Student: The target is the reverse transcriptase/retrotransposon-derived protein RNase H-like domain-containing protein from Sylvioidea.

Target sequence: MSPPTSKKETQAFLGAIRFWKMHIPKYNQIVSPLYLVTRKKNNFHWSPKQQQAFTQIKQEIAHAVALGPVRTGPEVKNVLYSAAGNNGLS

Starting antibody Fv, with heavy (HC) and light (LC) chains each numbered sequentially: VH: QVQLVQSGAEVKKPGSSVKVSCKTSGGNFNAYPYNWVRQAPGQGPEWMGRVIPVFNTANYAQKFQGRITITADKSTSTAYMELSSLTSEDTAIYYCARPRNIASPLTLYYWGQGTLVTVSS VL: QSVLTQPPSASGTPGQRVTISCSGSSSKIGFEGVNWYQHLPGTAPKLLMSSDDDRPSGVPARFSGSKSGTSASLAISGLRSEDEADYYCASYDLSSDAFVFGGGTKLTVL

Tutor: All structures and binding effects here are computed rather than measured.

Student: If the binder carries HC Phe55Leu + HC Pro105Gln + LC Phe31Trp, does binding get stronger?

Tutor: HC Phe55, in CDR-H2, rests against target Trp20, His23, Ala64, Val65 and Gly68. HC Pro105, in CDR-H3, touches target Ala16, Phe19 and Trp20, while LC Phe31 has no consistent contact. Predicted binding weakens sharply, with no reliable pose. Any of the three could be responsible.

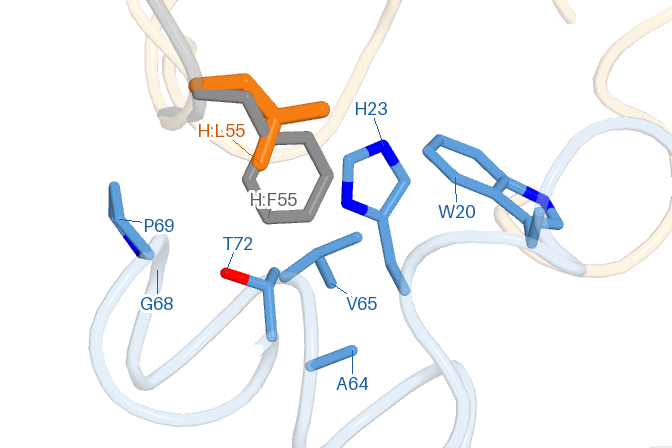
HC Phe55Leu overlaid near target Trp20, His23 and Val65, with the old side chain gray, the new one orange and target residues blue. The close-ups each come from a single predicted structure, whose polar contacts are dashed; some don't hold up in repeat predictions, and the text doesn't count them.

Student: Does HC Phe55Leu alone, at that same patch, favour or disfavour binding?

Tutor: It strongly disfavours predicted binding, and the pose is again uncertain. Leucine is hydrophobic too, but probably cannot cover the patch as a flat aromatic ring does.

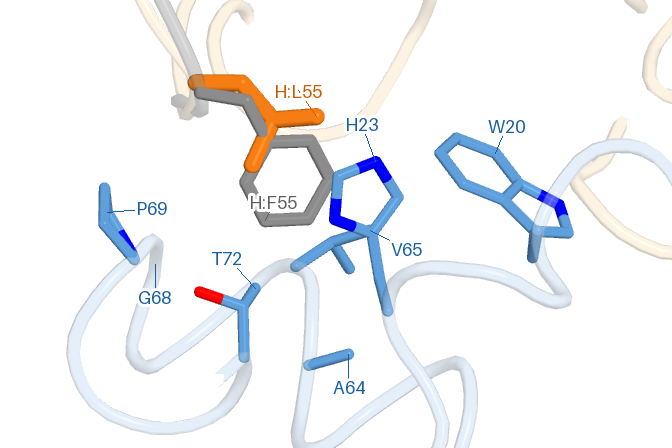
HC Phe55Leu overlaid beside target Trp20, Ala64 and Gly68.

Student: Does LC Phe31Arg give better affinity than the current lead?

Tutor: This CDR-L1 phenylalanine has no steady target partner. Predicted affinity is poorer, with no dependable pose. The contacts don't explain why.

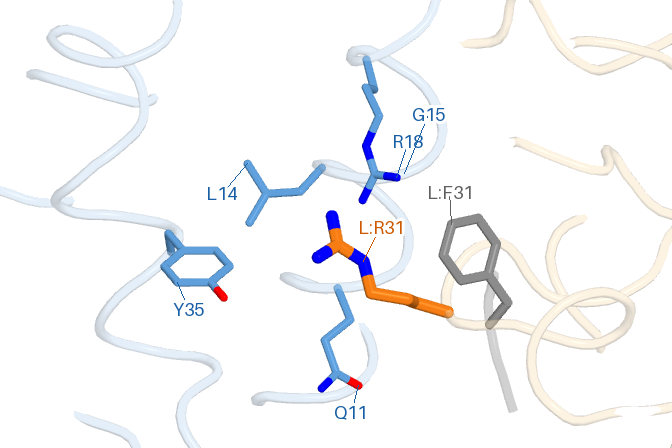
LC Phe31Arg near target Gln11, Arg18 and Tyr35.

Student: Does HC Val54Arg + HC Ile102Tyr reduce affinity?

Tutor: HC Val54 touches target Val65. HC Ile102 makes a backbone hydrogen bond to target Trp20 and nestles against Ile61, Ala62 and Val65. Yes, predicted affinity falls, and the binder shifts. The arginine keeps Val65 and hydrogen-bonds to Ala64's backbone, but the tyrosine loses Val65. Either larger side chain may crowd this helix.

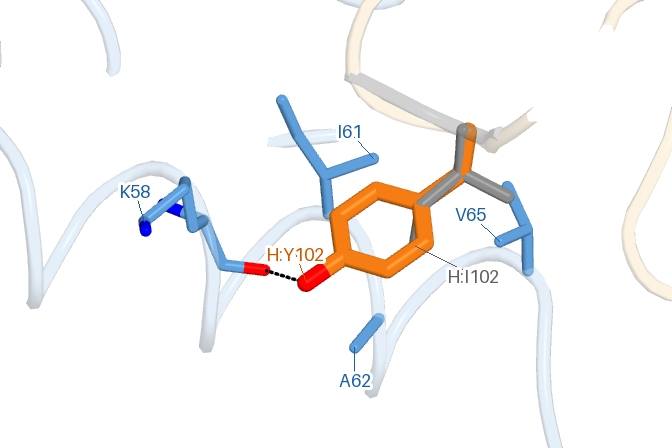
HC Ile102Tyr near target Ile61, Ala62 and Val65, with the old binder overlaid on the new pose.

Student: Is HC Phe55Leu + HC Ile102Thr likely to be harmful?

Tutor: Both original residues contact target Trp20 and Val65. Yes, it is predicted to be very harmful, leaving no credible pose. Phe55Leu does that alone, so threonine's share is unknown.

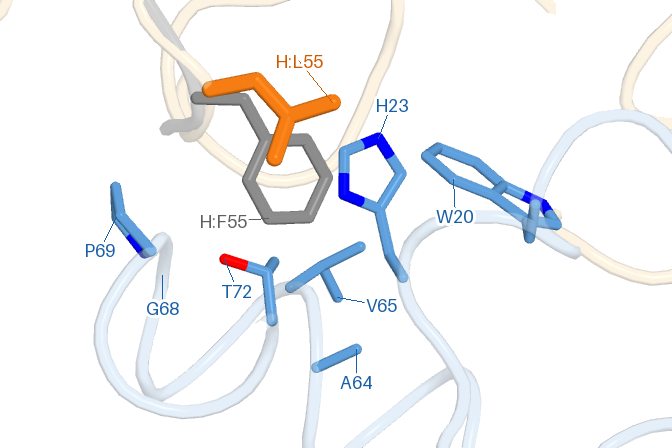
HC Phe55Leu overlaid near target Trp20, His23 and Val65.

Student: Would HC Val54Leu + HC Phe55Tyr + LC Phe31Leu strengthen binding?

Tutor: The HC pair shares target Val65, and LC Phe31 has no regular contact. No, modelled binding is much weaker and the pose unresolved. Tyrosine's hydroxyl may fit poorly, but its effect isn't isolated.

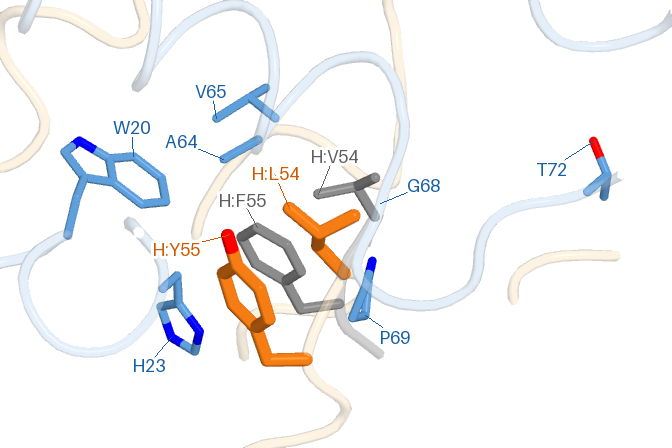
HC Phe55Tyr and HC Val54Leu near target Trp20, Ala64 and Val65.

Student: Does HC Ile102Thr + LC Glu32Asp + LC Asp53Ile favour or disfavour binding?

Tutor: HC Ile102 lies along target Ile61, Ala62 and Val65, LC Glu32 touches target Gly15, and LC Asp53 forms a salt bridge with target Lys8. Binding is strongly disfavoured in the prediction, with no trustworthy pose. Reduced hydrophobic packing and the removed charge are both plausible causes.

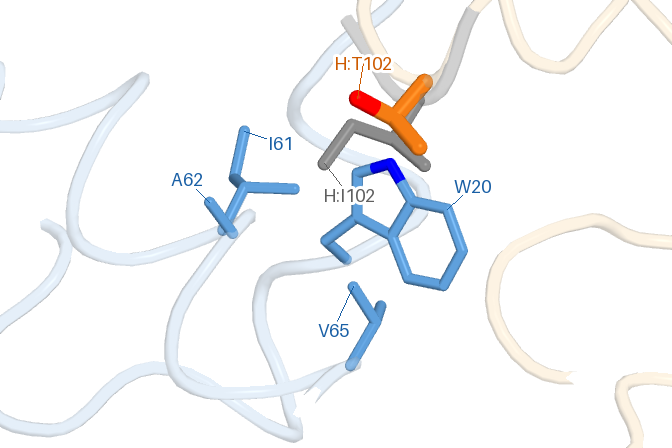
HC Ile102Thr overlaid near target Trp20, Ile61 and Val65.

Student: Does LC Asp52Asn + LC Leu94Tyr give better affinity?

Tutor: LC Asp52 also pairs with target Lys8, and LC Leu94, in CDR-L3, leans on target Arg18. Yes, predicted affinity is far better, making this the current lead. The asparagine has no steady contact, but the tyrosine packs against target Arg18 and Phe19 and hydrogen-bonds to the backbone of Gly15, Ala16 and Phe19. A ring with a polar tip plausibly explains the gain, though neither substitution is tried alone.

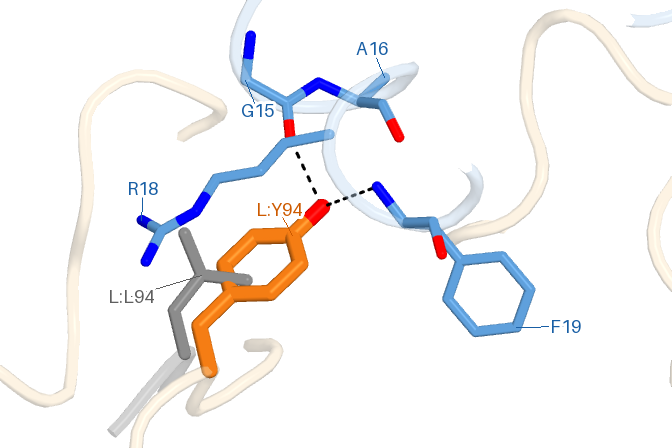
LC Leu94Tyr with target Gly15, Ala16, Arg18 and Phe19.

Student: Does HC Val54Ile reduce affinity?

Tutor: The valine touches only target Val65. Yes, computed affinity drops steeply. Isoleucine keeps Val65 and adds Gly68, so the contacts don't explain the loss. Space beside HC Phe55 may be tight.

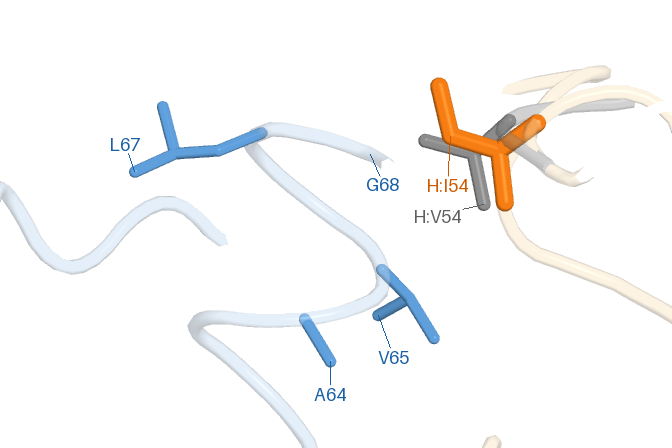
HC Val54Ile near target Val65 and Gly68.

Student: Is LC Glu32Tyr likely to be harmful?

Tutor: The glutamate sits against target Gly15. Yes, it is predicted to hurt. Tyrosine reaches both Gly15 and Ala16, but extra contact need not mean a better fit, and the cause is unclear.

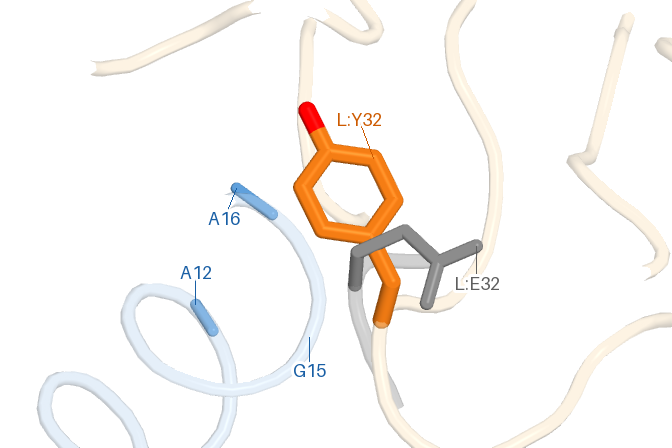
LC Glu32Tyr beside target Gly15 and Ala16.

Student: With HC Asn28Arg + LC Glu32Tyr + LC Tyr92Phe, would binding get stronger?

Tutor: HC Asn28 has no stable contact, LC Glu32 meets target Gly15, and LC Tyr92 meets target Phe19. Yes, predicted binding strengthens, and this becomes the current lead. The arginine finds no steady partner, LC Tyr32 covers Gly15 and Ala16, and LC Phe92 keeps Phe19. The unchanged LC Phe31 now reaches target Tyr35. Since Glu32Tyr alone hurts, the gain seems to need one or both companions. Perhaps removing the hydroxyl at LC 92 lets the loops settle.

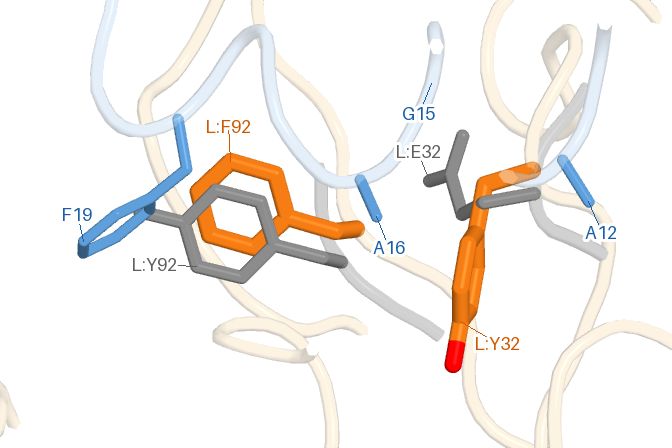
LC Glu32Tyr and LC Tyr92Phe near target Gly15, Ala16 and Phe19.

Student: Does HC Pro33Gly + HC Pro105Ala + HC Leu106Ser favour or disfavour binding?

Tutor: All three original residues touch target Phe19. The prolines also touch Trp20, and the CDR-H3 pair touches Ala16. Predicted binding suffers heavily, and no clear pose emerges. Smaller side chains probably strip nonpolar cover from those rings, and losing prolines may loosen the loops.

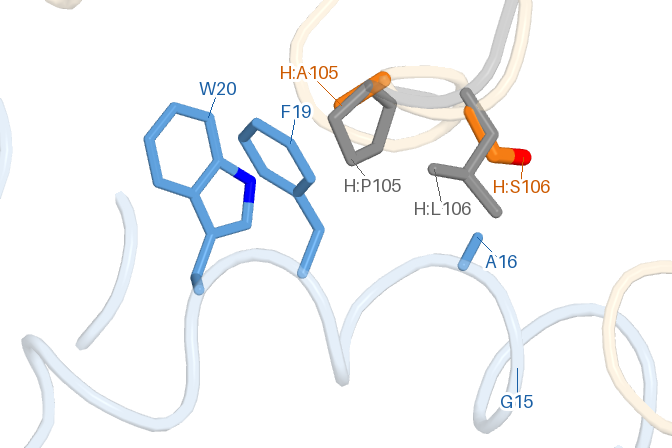
HC Pro105Ala and HC Leu106Ser overlaid near target Ala16, Phe19 and Trp20.

Student: Does HC Phe55Thr give better affinity?

Tutor: That ring bridges target Trp20 and His23 to the stretch around Val65. No, predicted affinity is far poorer, without a reliable pose. Like leucine, threonine presumably cannot fill the ring's place.

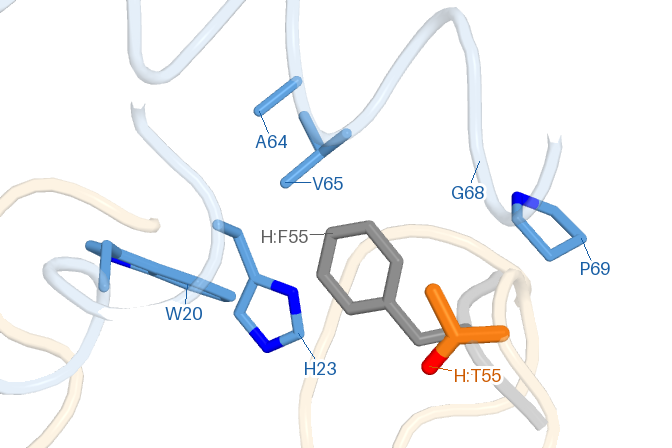
HC Phe55Thr overlaid near target Trp20, His23 and Val65.

Student: Does HC Phe55Trp + HC Ile102Asn + LC Tyr94Arg reduce affinity?

Tutor: The HC residues share target Trp20 and Val65, while LC Tyr94 bonds to the target backbone around Phe19. Yes, expected affinity falls greatly and the pose is uncertain. Three well-connected positions change together, so tryptophan cannot be judged separately.

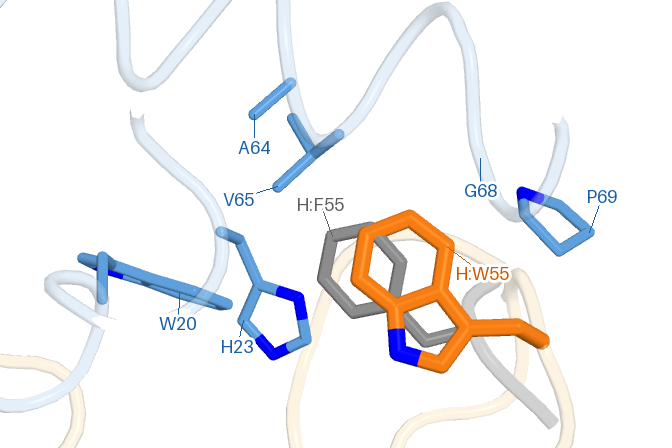
HC Phe55Trp overlaid near target Trp20, His23 and Val65.

Student: Is HC Ile52Tyr + HC Leu106Tyr likely to be harmful?

Tutor: HC Ile52 contacts target Phe19 and Trp20, and HC Leu106 contacts Ala16 and Phe19. Yes, the predicted harm is large, with no convincing pose. There may be too little room for added rings around Phe19.

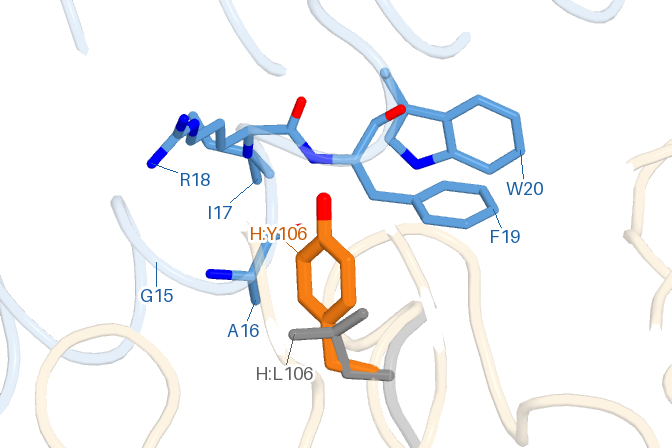
HC Leu106Tyr overlaid near target Ala16, Phe19 and Trp20.

Student: Would HC Ala103Tyr strengthen binding?

Tutor: This CDR-H3 alanine only grazes target Met1, Ala16 and Ile17. Yes, modelled binding is stronger, and the variant becomes the current lead. Tyrosine packs against target Met1, Lys58 and Ile61 and hydrogen-bonds to Lys58's backbone, apparently filling space that alanine leaves empty.

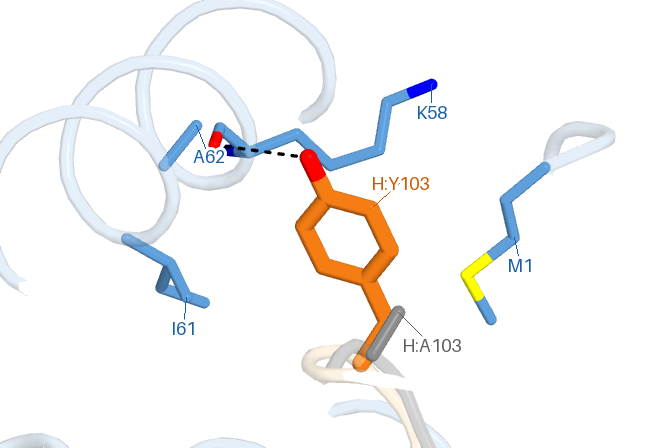
HC Ala103Tyr with target Met1, Lys58 and Ile61.

Student: Does HC Ile52Tyr + HC Phe55Ala favour or disfavour binding?

Tutor: Both original residues press on target Trp20, with the isoleucine also on Phe19 and the phenylalanine reaching Val65. Predicted binding is much worse. The binder shifts, and both new residues touch only Phe19. HC Pro33 loses target Phe19 and Trp20, and HC Val54 loses Val65. A ring at HC 52 seemingly cannot replace the one removed from 55.

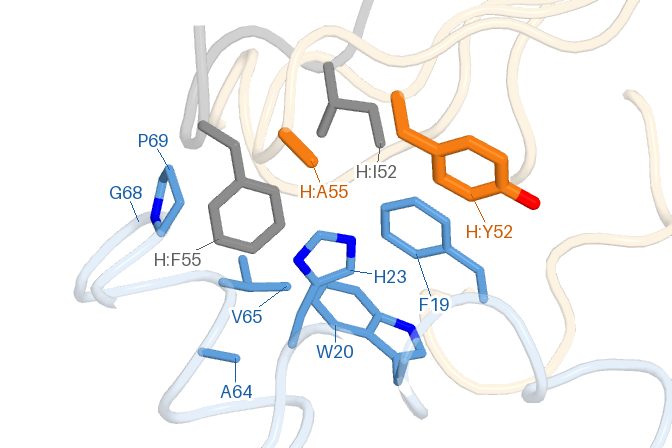
HC Phe55Ala and HC Ile52Tyr near target Phe19, Trp20 and Val65.

Student: Which design is best overall?

Tutor: The one carrying HC Asn28Arg + HC Ala103Tyr + LC Glu32Tyr + LC Asp52Asn + LC Tyr92Phe + LC Leu94Tyr. It has a confidently modelled interface and is predicted to bind far better than the start.

Final sequence: VH: QVQLVQSGAEVKKPGSSVKVSCKTSGGRFNAYPYNWVRQAPGQGPEWMGRVIPVFNTANYAQKFQGRITITADKSTSTAYMELSSLTSEDTAIYYCARPRNIYSPLTLYYWGQGTLVTVSS VL: QSVLTQPPSASGTPGQRVTISCSGSSSKIGFYGVNWYQHLPGTAPKLLMSSNDDRPSGVPARFSGSKSGTSASLAISGLRSEDEADYYCASFDYSSDAFVFGGGTKLTVL

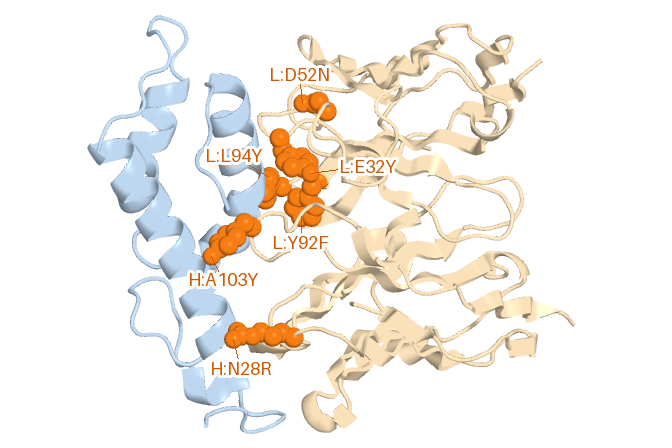
The final complex, with the target pale blue, the binder pale orange and substituted side chains as orange spheres.

Student: What does this target want from a binder?

Tutor: The predictions favour close nonpolar packing around target Phe19, Trp20 and Val65. Phenylalanine at HC 55 has the clearest support, along with a compact valine at HC 54. HC Pro33, Ile52, Ile102, Pro105 and Leu106 also seem worth keeping, though they change only in combinations.

Tyrosine is favoured where it can both pack and hydrogen-bond to the target backbone: at HC 103 and, less directly shown, LC 94. LC Tyr32 appears only in a favourable combination alongside LC Phe92 and HC Arg28. The best design retains LC Asp53's salt bridge to target Lys8 and does without the one from LC 52.

The predictions argue against replacing HC Phe55, enlarging HC Val54, putting arginine at LC 31, and either shrinking or bulking up the HC cluster around target Phe19.